Interviewer: What surface of the target does this nanobody cover?

Designer: A patch of helices and loops on ribosomal RNA large subunit methyltransferase H from Alphaproteobacteria, mixing hydrophobic and charged side chains. Every structure and binding outcome here is computed, and none is measured.

Interviewer: The target sequence is: MQLGIIAVGQMRGAGEMPLVEEFHQRIEASGRQLGISGLSIIELREKRALTGGDKKRSENALIADALARRSGPLIVLDETGTSLTSRAFADKLQGWIERGDSDVTFVIGGADGLDDAIRARADLVLSFGPMTWPHMLARVLLCEQLWRAISILTRHPYHRD

The starting nanobody, numbered sequentially along its chain, is: DVQLVESGGGLVQAGGSLRLSCAASGFTSSDDFMYWGRQAPGKGREWVSGIYEPGGFIYYADSVKGRFTISRDNAKNTLYLQMNNLKPEDTALYYCARFSFASMSASYWGQGTQVTVSS

Backbone model:
């Protein structure tokens, strides 16, 4: 099973990059025990100087195009979504692994958010609480929660109840 | 229950300094992301700075990099924000918050402390 993250914005040179890289390495190292072949982070960038609705529309078109190349469960990060505990999230991941899904894809929108059409396609709309996170921090949180879910499923001492 | 109490705000002239404190209680794990946000009048909430324990990761918004320093004293369960070279644009209600990684979605906010920077 291949994990994928489709995210708007490039992390090169960002202060968040080392933490994302550390969780990425841990996910790949321990995920193999569960049949997770790896984690791909797909960065999308609109290079035109767009603002407001035009930027949102363009970013969502890039996301839709990237999703056309992916199959299996789609999870969208959005403050309007469902809150889960880390153990409940691990149970979701376990269910996808046991089902034999080839891809599991997460989407993080840009600063202007996601279109309703993309949210409507999601098998899960996941919330990290009522506050809208900066999209680079949302990527850090998602990578940490993926590592935490794997640590729960492999009984690694990283997670403590 | 988680309680967060901010203090240290006030009126200061541009170029001045303030140190904000957030006294935290009601939890026993430091496996969390603690952060400062702010809200200026008529504006939405803005991220300022956060600190992740464990791992020692520190985040600063571009608008405050080099001027603000976040720190945490786990023995006192207190989060700090040292604010130097303050600008009128830093005028806002400052609040601290906590994201628990074990619960994924628990964010908790204090009442905030007002910072006003005069020119």
């Amino acid at each position: 099973m291949q994990l994928g993250i489709i995210a708007v914005g490039q992390m090169r040179g960002a202060g968040e990059m080392p933490l994302v890289e550390e969780f990425h390495q841990r996910i790949e190292a321990s995920g193999r025990q569960l049949g997770i072949s790896g984690l791909s982070i797909i960065e999308l960038r609109e290079k035109r100087a767009l603002t407001g609705g035009d930027k949102k529309r363009s970013e969502n078109a890039l996301i839709a195009d990237a999703l056309a190349r992916r199959s299996g469960p789609l999870i969208v990060l959005d403050e309007t979504g469902t809150s889960l505990t880390s153990r409940a999230f691990a149970d979701k991941l376990q269910g996808w692994i046991e089902r034999g899904d080839s891809d599991v894809t997460f989407v993080i929108g840009g600063a202007d958010g996601l279109d309703d059409a993309i949210r409507a396609r999601a098998d899960l709309v996941l919330s990290f609480g009522p506050m809208t996170w900066p999209h680079m921090l949302a990527r850090v949180l998602l990578c940490e929660q993926l590592w935490r879910a794997i640590s729960i499923l492999t009984r690694h001492p990283y997670h403590r109840d | 229950d988680v309680q967060l109490v901010e203090s240290g705000g006030g009126l200061v002239q541009a170029g001045g300094s303030l140190r904000l404190s957030c006294a935290a209680s009601g939890f026993t794990s430091s496996d969390d992301f603690m952060y400062w946000g702010r809200q200026a009048p008529g504006k939405g909430r803005e991220w300022v700075s956060g600190i992740y324990e464990p791992g020692g990761f520190i985040y600063y918004a571009d608008s405050v990099k080099g001027r603000f320093t976040i720190s945490r004293d786990n023995a006192k369960n207190t989060l700090y924000l040292q604010m130097n070279n303050l600008k009128p644009e830093d005028t806002a209600l400052y609040y601290c918050a906590r994201f628990s990684f074990a619960s994924m979605s628990a964010s908790y906010w204090g009442q905030g402390t007002q910072v006003t920077v005069s020119s």

Each step is compared with the working design, the best so far. True or false: with P54S in CDR2, the binder holds the target less well.

Designer: True, it is predicted to bind less well. The binder's P54 has no steady target contact, and the serine variant cannot be placed confidently, so contacts don't explain this. Proline's rigidity may help shape the loop.

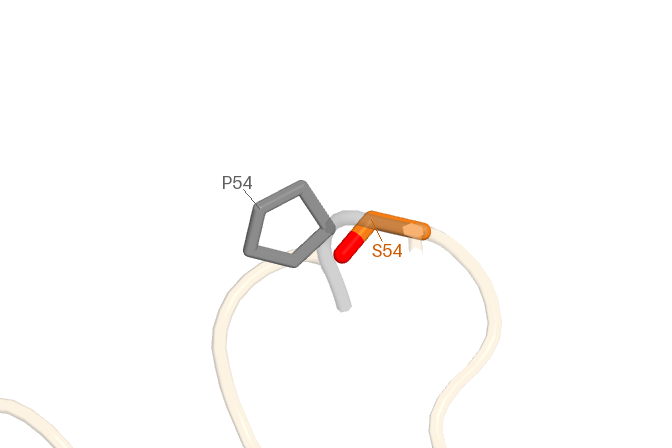
P54S, with the old side chain gray and the new one orange; target residues, blue in other close-ups, are too distant to be drawn. Throughout, dashed lines are the polar contacts of just the one model drawn; some don't hold up in repeat predictions, and the text doesn't count them.

Interviewer: Would Y59W, also in CDR2, give a firmer hold?

Designer: No, the predicted hold is far weaker. Tyrosine rests against the target's L137, while tryptophan leaves no reliable pose. The larger ring may not fit there.

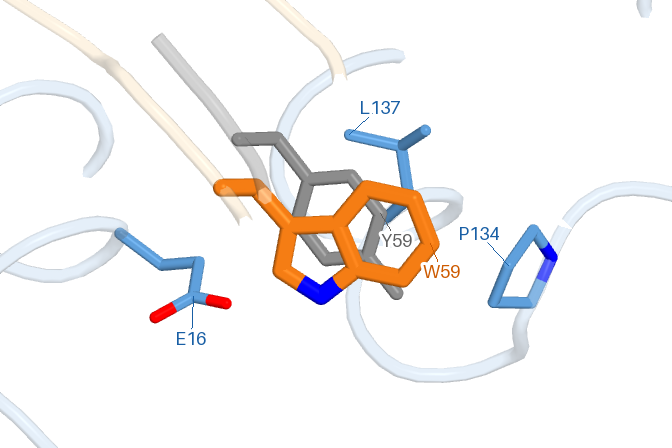
Y59W with target residues E16, P134 and L137.

Interviewer: Does binding rise after F99V in CDR3?

Designer: No, predicted binding falls. Phenylalanine nestles among the target's F128, W133 and L141. The valine variant's placement is uncertain, but so short a side chain probably underfills that hydrophobic patch.

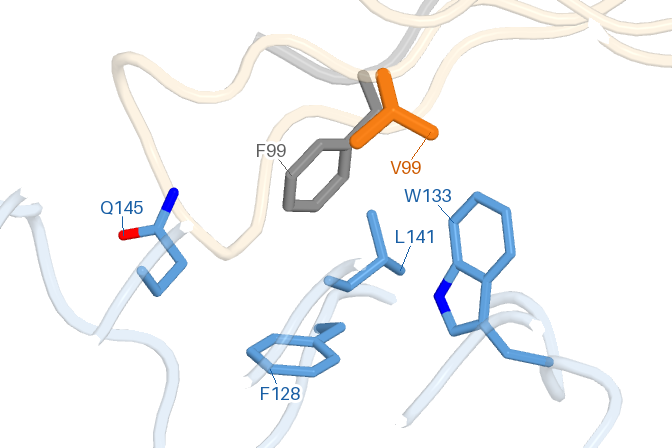
F99V with target residues F128, W133, L141 and Q145.

Interviewer: Should F101L in CDR3 go into affinity maturation?

Designer: Yes, it seems to boost predicted binding, and it enters the working design. Phenylalanine touches the target's L141 and E144, with backbone hydrogen bonds to S86 and Q145. Leucine gives up L141, keeps the rest and adds a backbone bond to the target's R148. A smaller side chain may let the loop settle better.

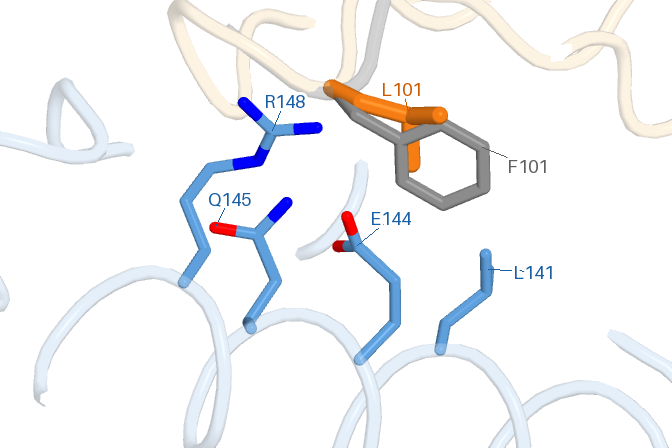
F101L with target residues L141, E144, Q145 and R148.

Interviewer: True or false: with F99W, the binder falls short of the new working design.

Designer: True, modelled binding is weaker. Tryptophan keeps phenylalanine's contacts with the target's F128, W133 and L141 and adds a hydrogen bond to the F128 backbone. Elsewhere, the binder's Y52 loses its hydrogen bond to the target's Y158. The extra bulk may cost more than the new bond returns.

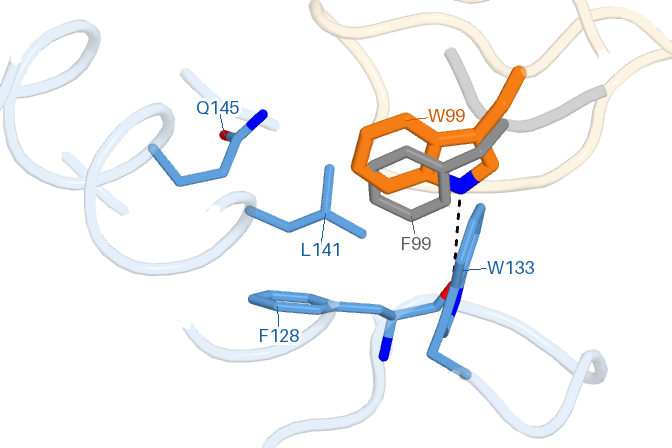
F99W with target residues F128, W133, L141 and Q145.

Interviewer: With M104Q in CDR3, would the binder hold on more firmly?

Designer: No, less firmly in the prediction. Methionine lies against the target's T85, F89, L126, F128 and Q145. Glutamine touches L84, F128 and Q145 and hydrogen-bonds to Q145, but loses the others. A polar amide probably suits this largely greasy pocket less well.

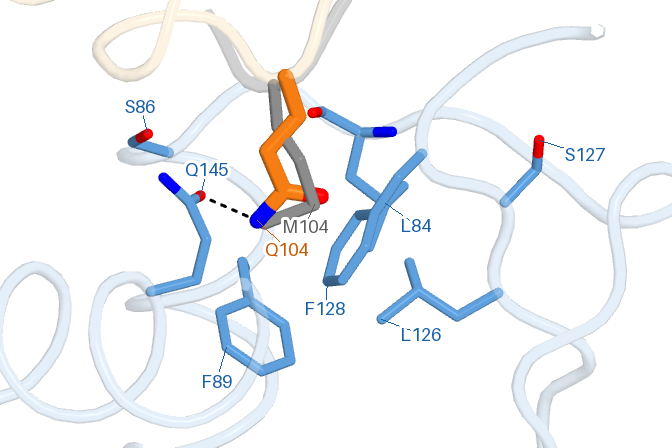
M104Q with target residues including L84, F89, L126, F128 and Q145.

Interviewer: Tell me whether binding rises after F33Y in CDR1.

Designer: No, it is predicted to fall sharply. Phenylalanine sits against the target's W133 and L137, and the tyrosine variant has no trustworthy pose. Its added hydroxyl may be crowded, or buried without a hydrogen-bond partner.

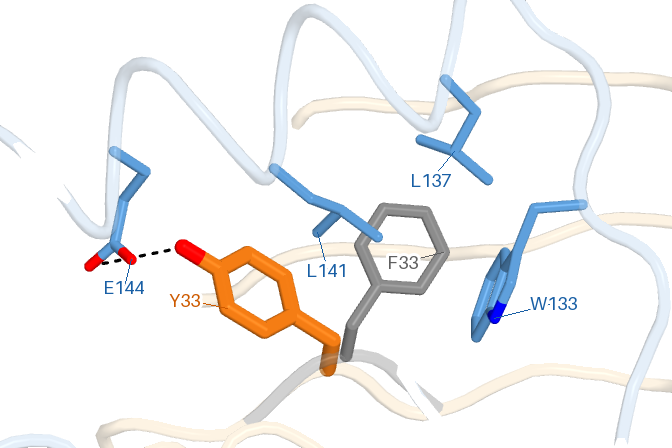
F33Y with target residues W133, L137, L141 and E144.

Interviewer: Does the CDR2 swap G55R belong in a maturation round?

Designer: Yes, computed binding improves, so it is carried forward. Glycine has no lasting target contact, whereas arginine lies along the target's L19 and E22 and forms a salt bridge with E22. That apparently outweighs the like charge of the target's nearby R26 and the loss of the hydrogen bond from the binder's Y52 to the target's Y158.

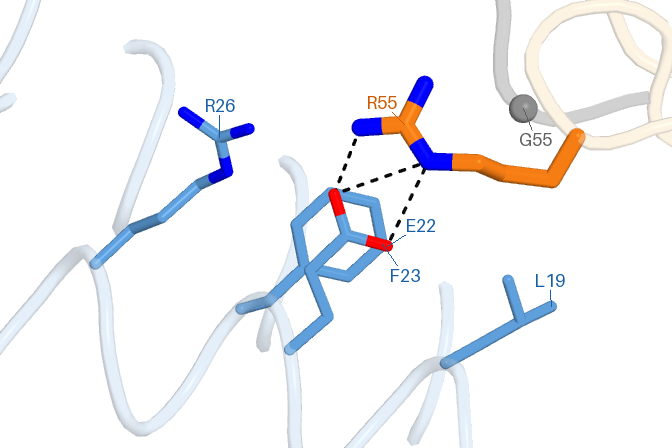
G55R with target residues L19, E22, F23 and R26.

Interviewer: True or false: with A102E in CDR3, the binder no longer binds as well.

Designer: False, it is predicted to bind better, and the swap joins L101 and R55 in the working design. Glutamate keeps alanine's backbone hydrogen bond to the target's S86 and adds a salt bridge with R160. The charge pairing likely more than repays a lost contact between the binder's W109 and the target's P130.

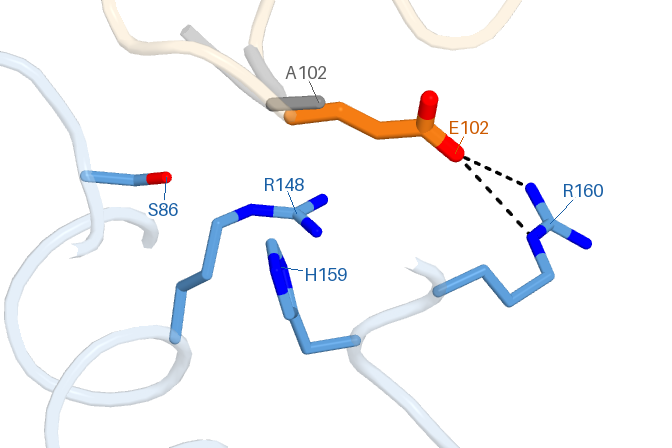
A102E with target residues S86, R148, H159 and R160.

Interviewer: Would E102Y tighten the grip?

Designer: No, the modelled grip is much looser. Tyrosine still bonds to the target's S86, leans on H159 and R160, and hydrogen-bonds to the R160 backbone, but the salt bridge is gone. So are backbone bonds from the binder's L101 and S103 to the target's R148 and S86, respectively. Added packing seems a poor substitute.

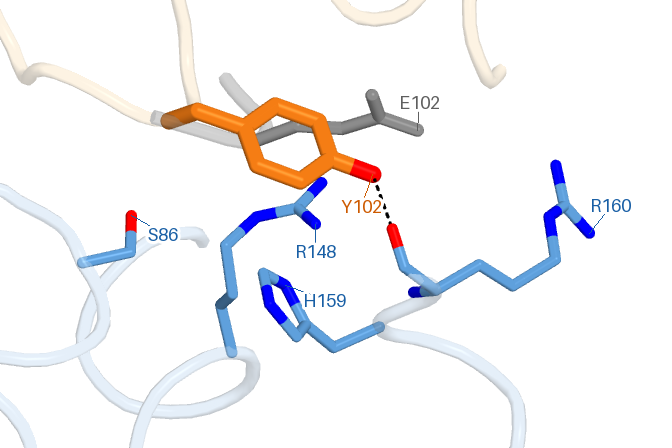
E102Y with target residues S86, R148, H159 and R160.

Interviewer: Does binding go up after E102D?

Designer: No, predicted binding drops steeply. Aspartate keeps the charge and still bonds to the target's S86, but it is one carbon shorter and pairs with R148 instead of R160. Farther off, the binder's Y52 loses the target's L19 and F23. Reach appears to matter along with charge.

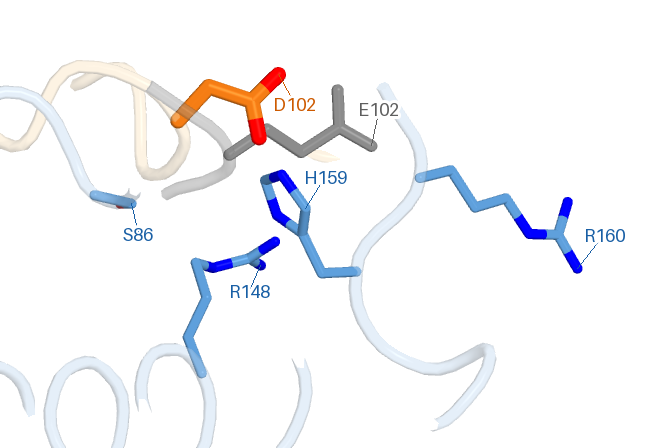
E102D with target residues S86, R148, H159 and R160.

Interviewer: Should L101Q go into affinity maturation?

Designer: No, it seems to undermine predicted binding badly. Like leucine, glutamine touches the target's E144, and it also lies against R148 and hydrogen-bonds to it through its side chain. Meanwhile the binder's D31 loses its salt bridge with that arginine. Glutamine may be displacing a more valuable partner.

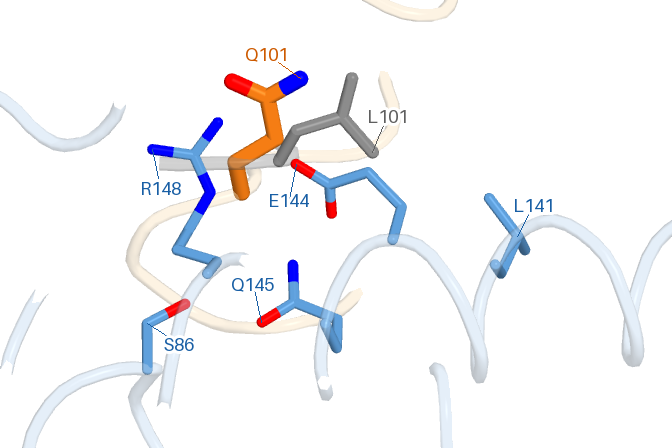
L101Q with target residues S86, L141, E144, Q145 and R148.

Interviewer: True or false: A106F in CDR3 leaves the binder weaker than the working design.

Designer: True, far weaker by prediction. Alanine only grazes the target's F128 and G129, while phenylalanine presses on both, plus P130, M131 and W133. However, the binder's Y108 comes off the target's P130, and the binder's S103 loses its backbone bond to the target's S86. The ring may wedge its neighbours out of place.

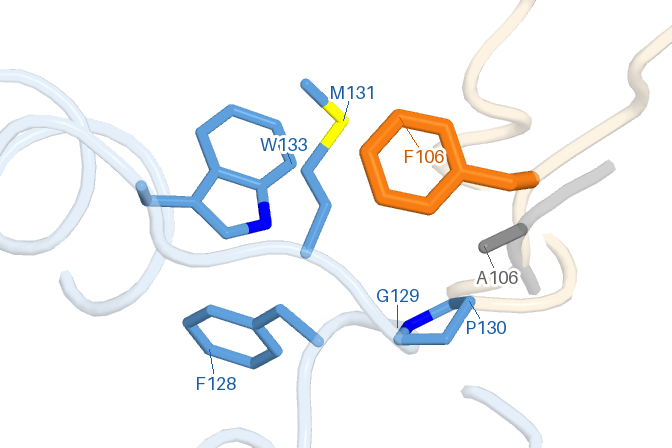
A106F with target residues F128, G129, P130, M131 and W133.

Interviewer: Would L101F hold the target more firmly, now that the binder has R55 and E102?

Designer: No, it is expected to hold less firmly. Both residues touch the target's E144 and bond through their backbone to Q145, but phenylalanine trades the backbone bond to R148 for one to S86. This agrees with the earlier step, where leucine also comes with the R148 bond.

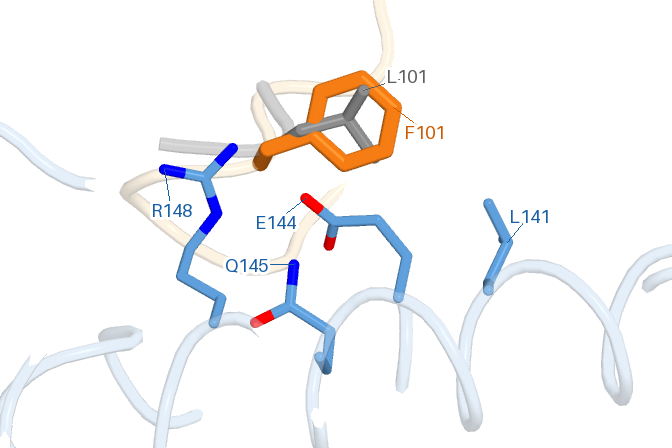
L101F with target residues L141, E144, Q145 and R148.

Interviewer: Does binding rise after F99V in the current working design?

Designer: No, computed binding falls a long way. Valine still reaches the target's W133 and L141 but loses F128, and the pose shifts. Some new contacts form, but the binder's F33 leaves the target's W133, and the binder's W47 leaves the target's M131 and T132. The ring at 99 seems to seat the wider interface.

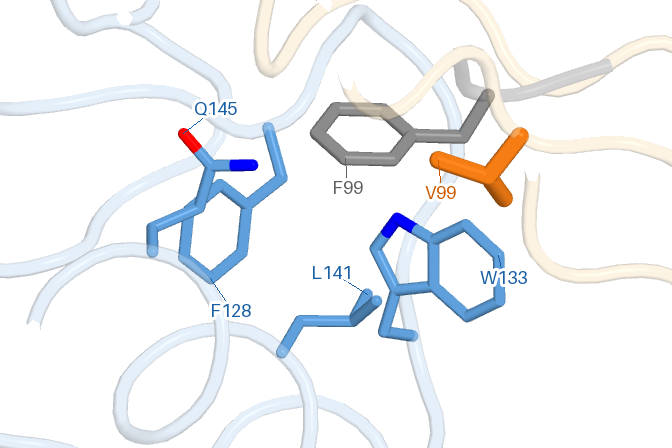
F99V with target residues F128, W133, L141 and Q145.

Interviewer: Is F33R a swap to take into maturation?

Designer: No, it is predicted to weaken binding severely. Phenylalanine covers the target's W133 and L137, and with arginine no dependable pose emerges. Burying a charge on that hydrophobic surface is probably costly.

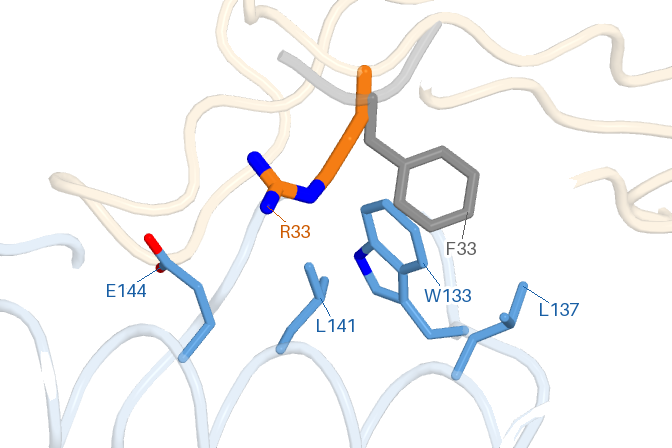
F33R laid onto the earlier design's pose, with target residues W133, L137, L141 and E144.

Interviewer: Which design comes out best overall?

Designer: The one carrying G55R, F101L and A102E. It ranks far above the start in predicted binding, and its interface is modelled with confidence. Its sequence is: DVQLVESGGGLVQAGGSLRLSCAASGFTSSDDFMYWGRQAPGKGREWVSGIYEPRGFIYYADSVKGRFTISRDNAKNTLYLQMNNLKPEDTALYYCARFSLESMSASYWGQGTQVTVSS

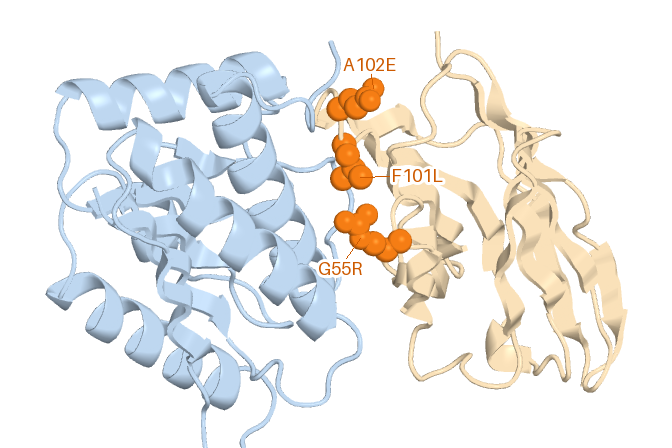
The whole final complex, with the target pale blue, the binder pale orange and the side chains that differ from the start as orange spheres.

Interviewer: So what does this target want from a binder?

Designer: The predictions favor a closely fitted hydrophobic centre. The binder's F33 and F99 together cover the target's F128, W133, L137 and L141. Beside them, the binder's Y59 meets the target's P134 and L137, and the binder's M104 reaches the target's F89 and F128. The framework's W47 also lies on this surface, though no swap tests it.

Around that centre, they favor charged side chains long enough to reach a partner: arginine at 55 for the target's E22, and glutamate at 102 for its R160. At 101 they prefer leucine, whose backbone bonds to the target's R148 while the binder's D31 keeps its salt bridge there.

They argue against a hydroxyl or positive charge at binder position 33, an amide at 101 or 104, extra bulk at 59, 99, 101 or 106, a shorter side chain at 99, tyrosine or aspartate at 102, and serine for the proline at 54. An added contact is not enough by itself, since several swaps gain one while disturbing others, and their predicted binding falls.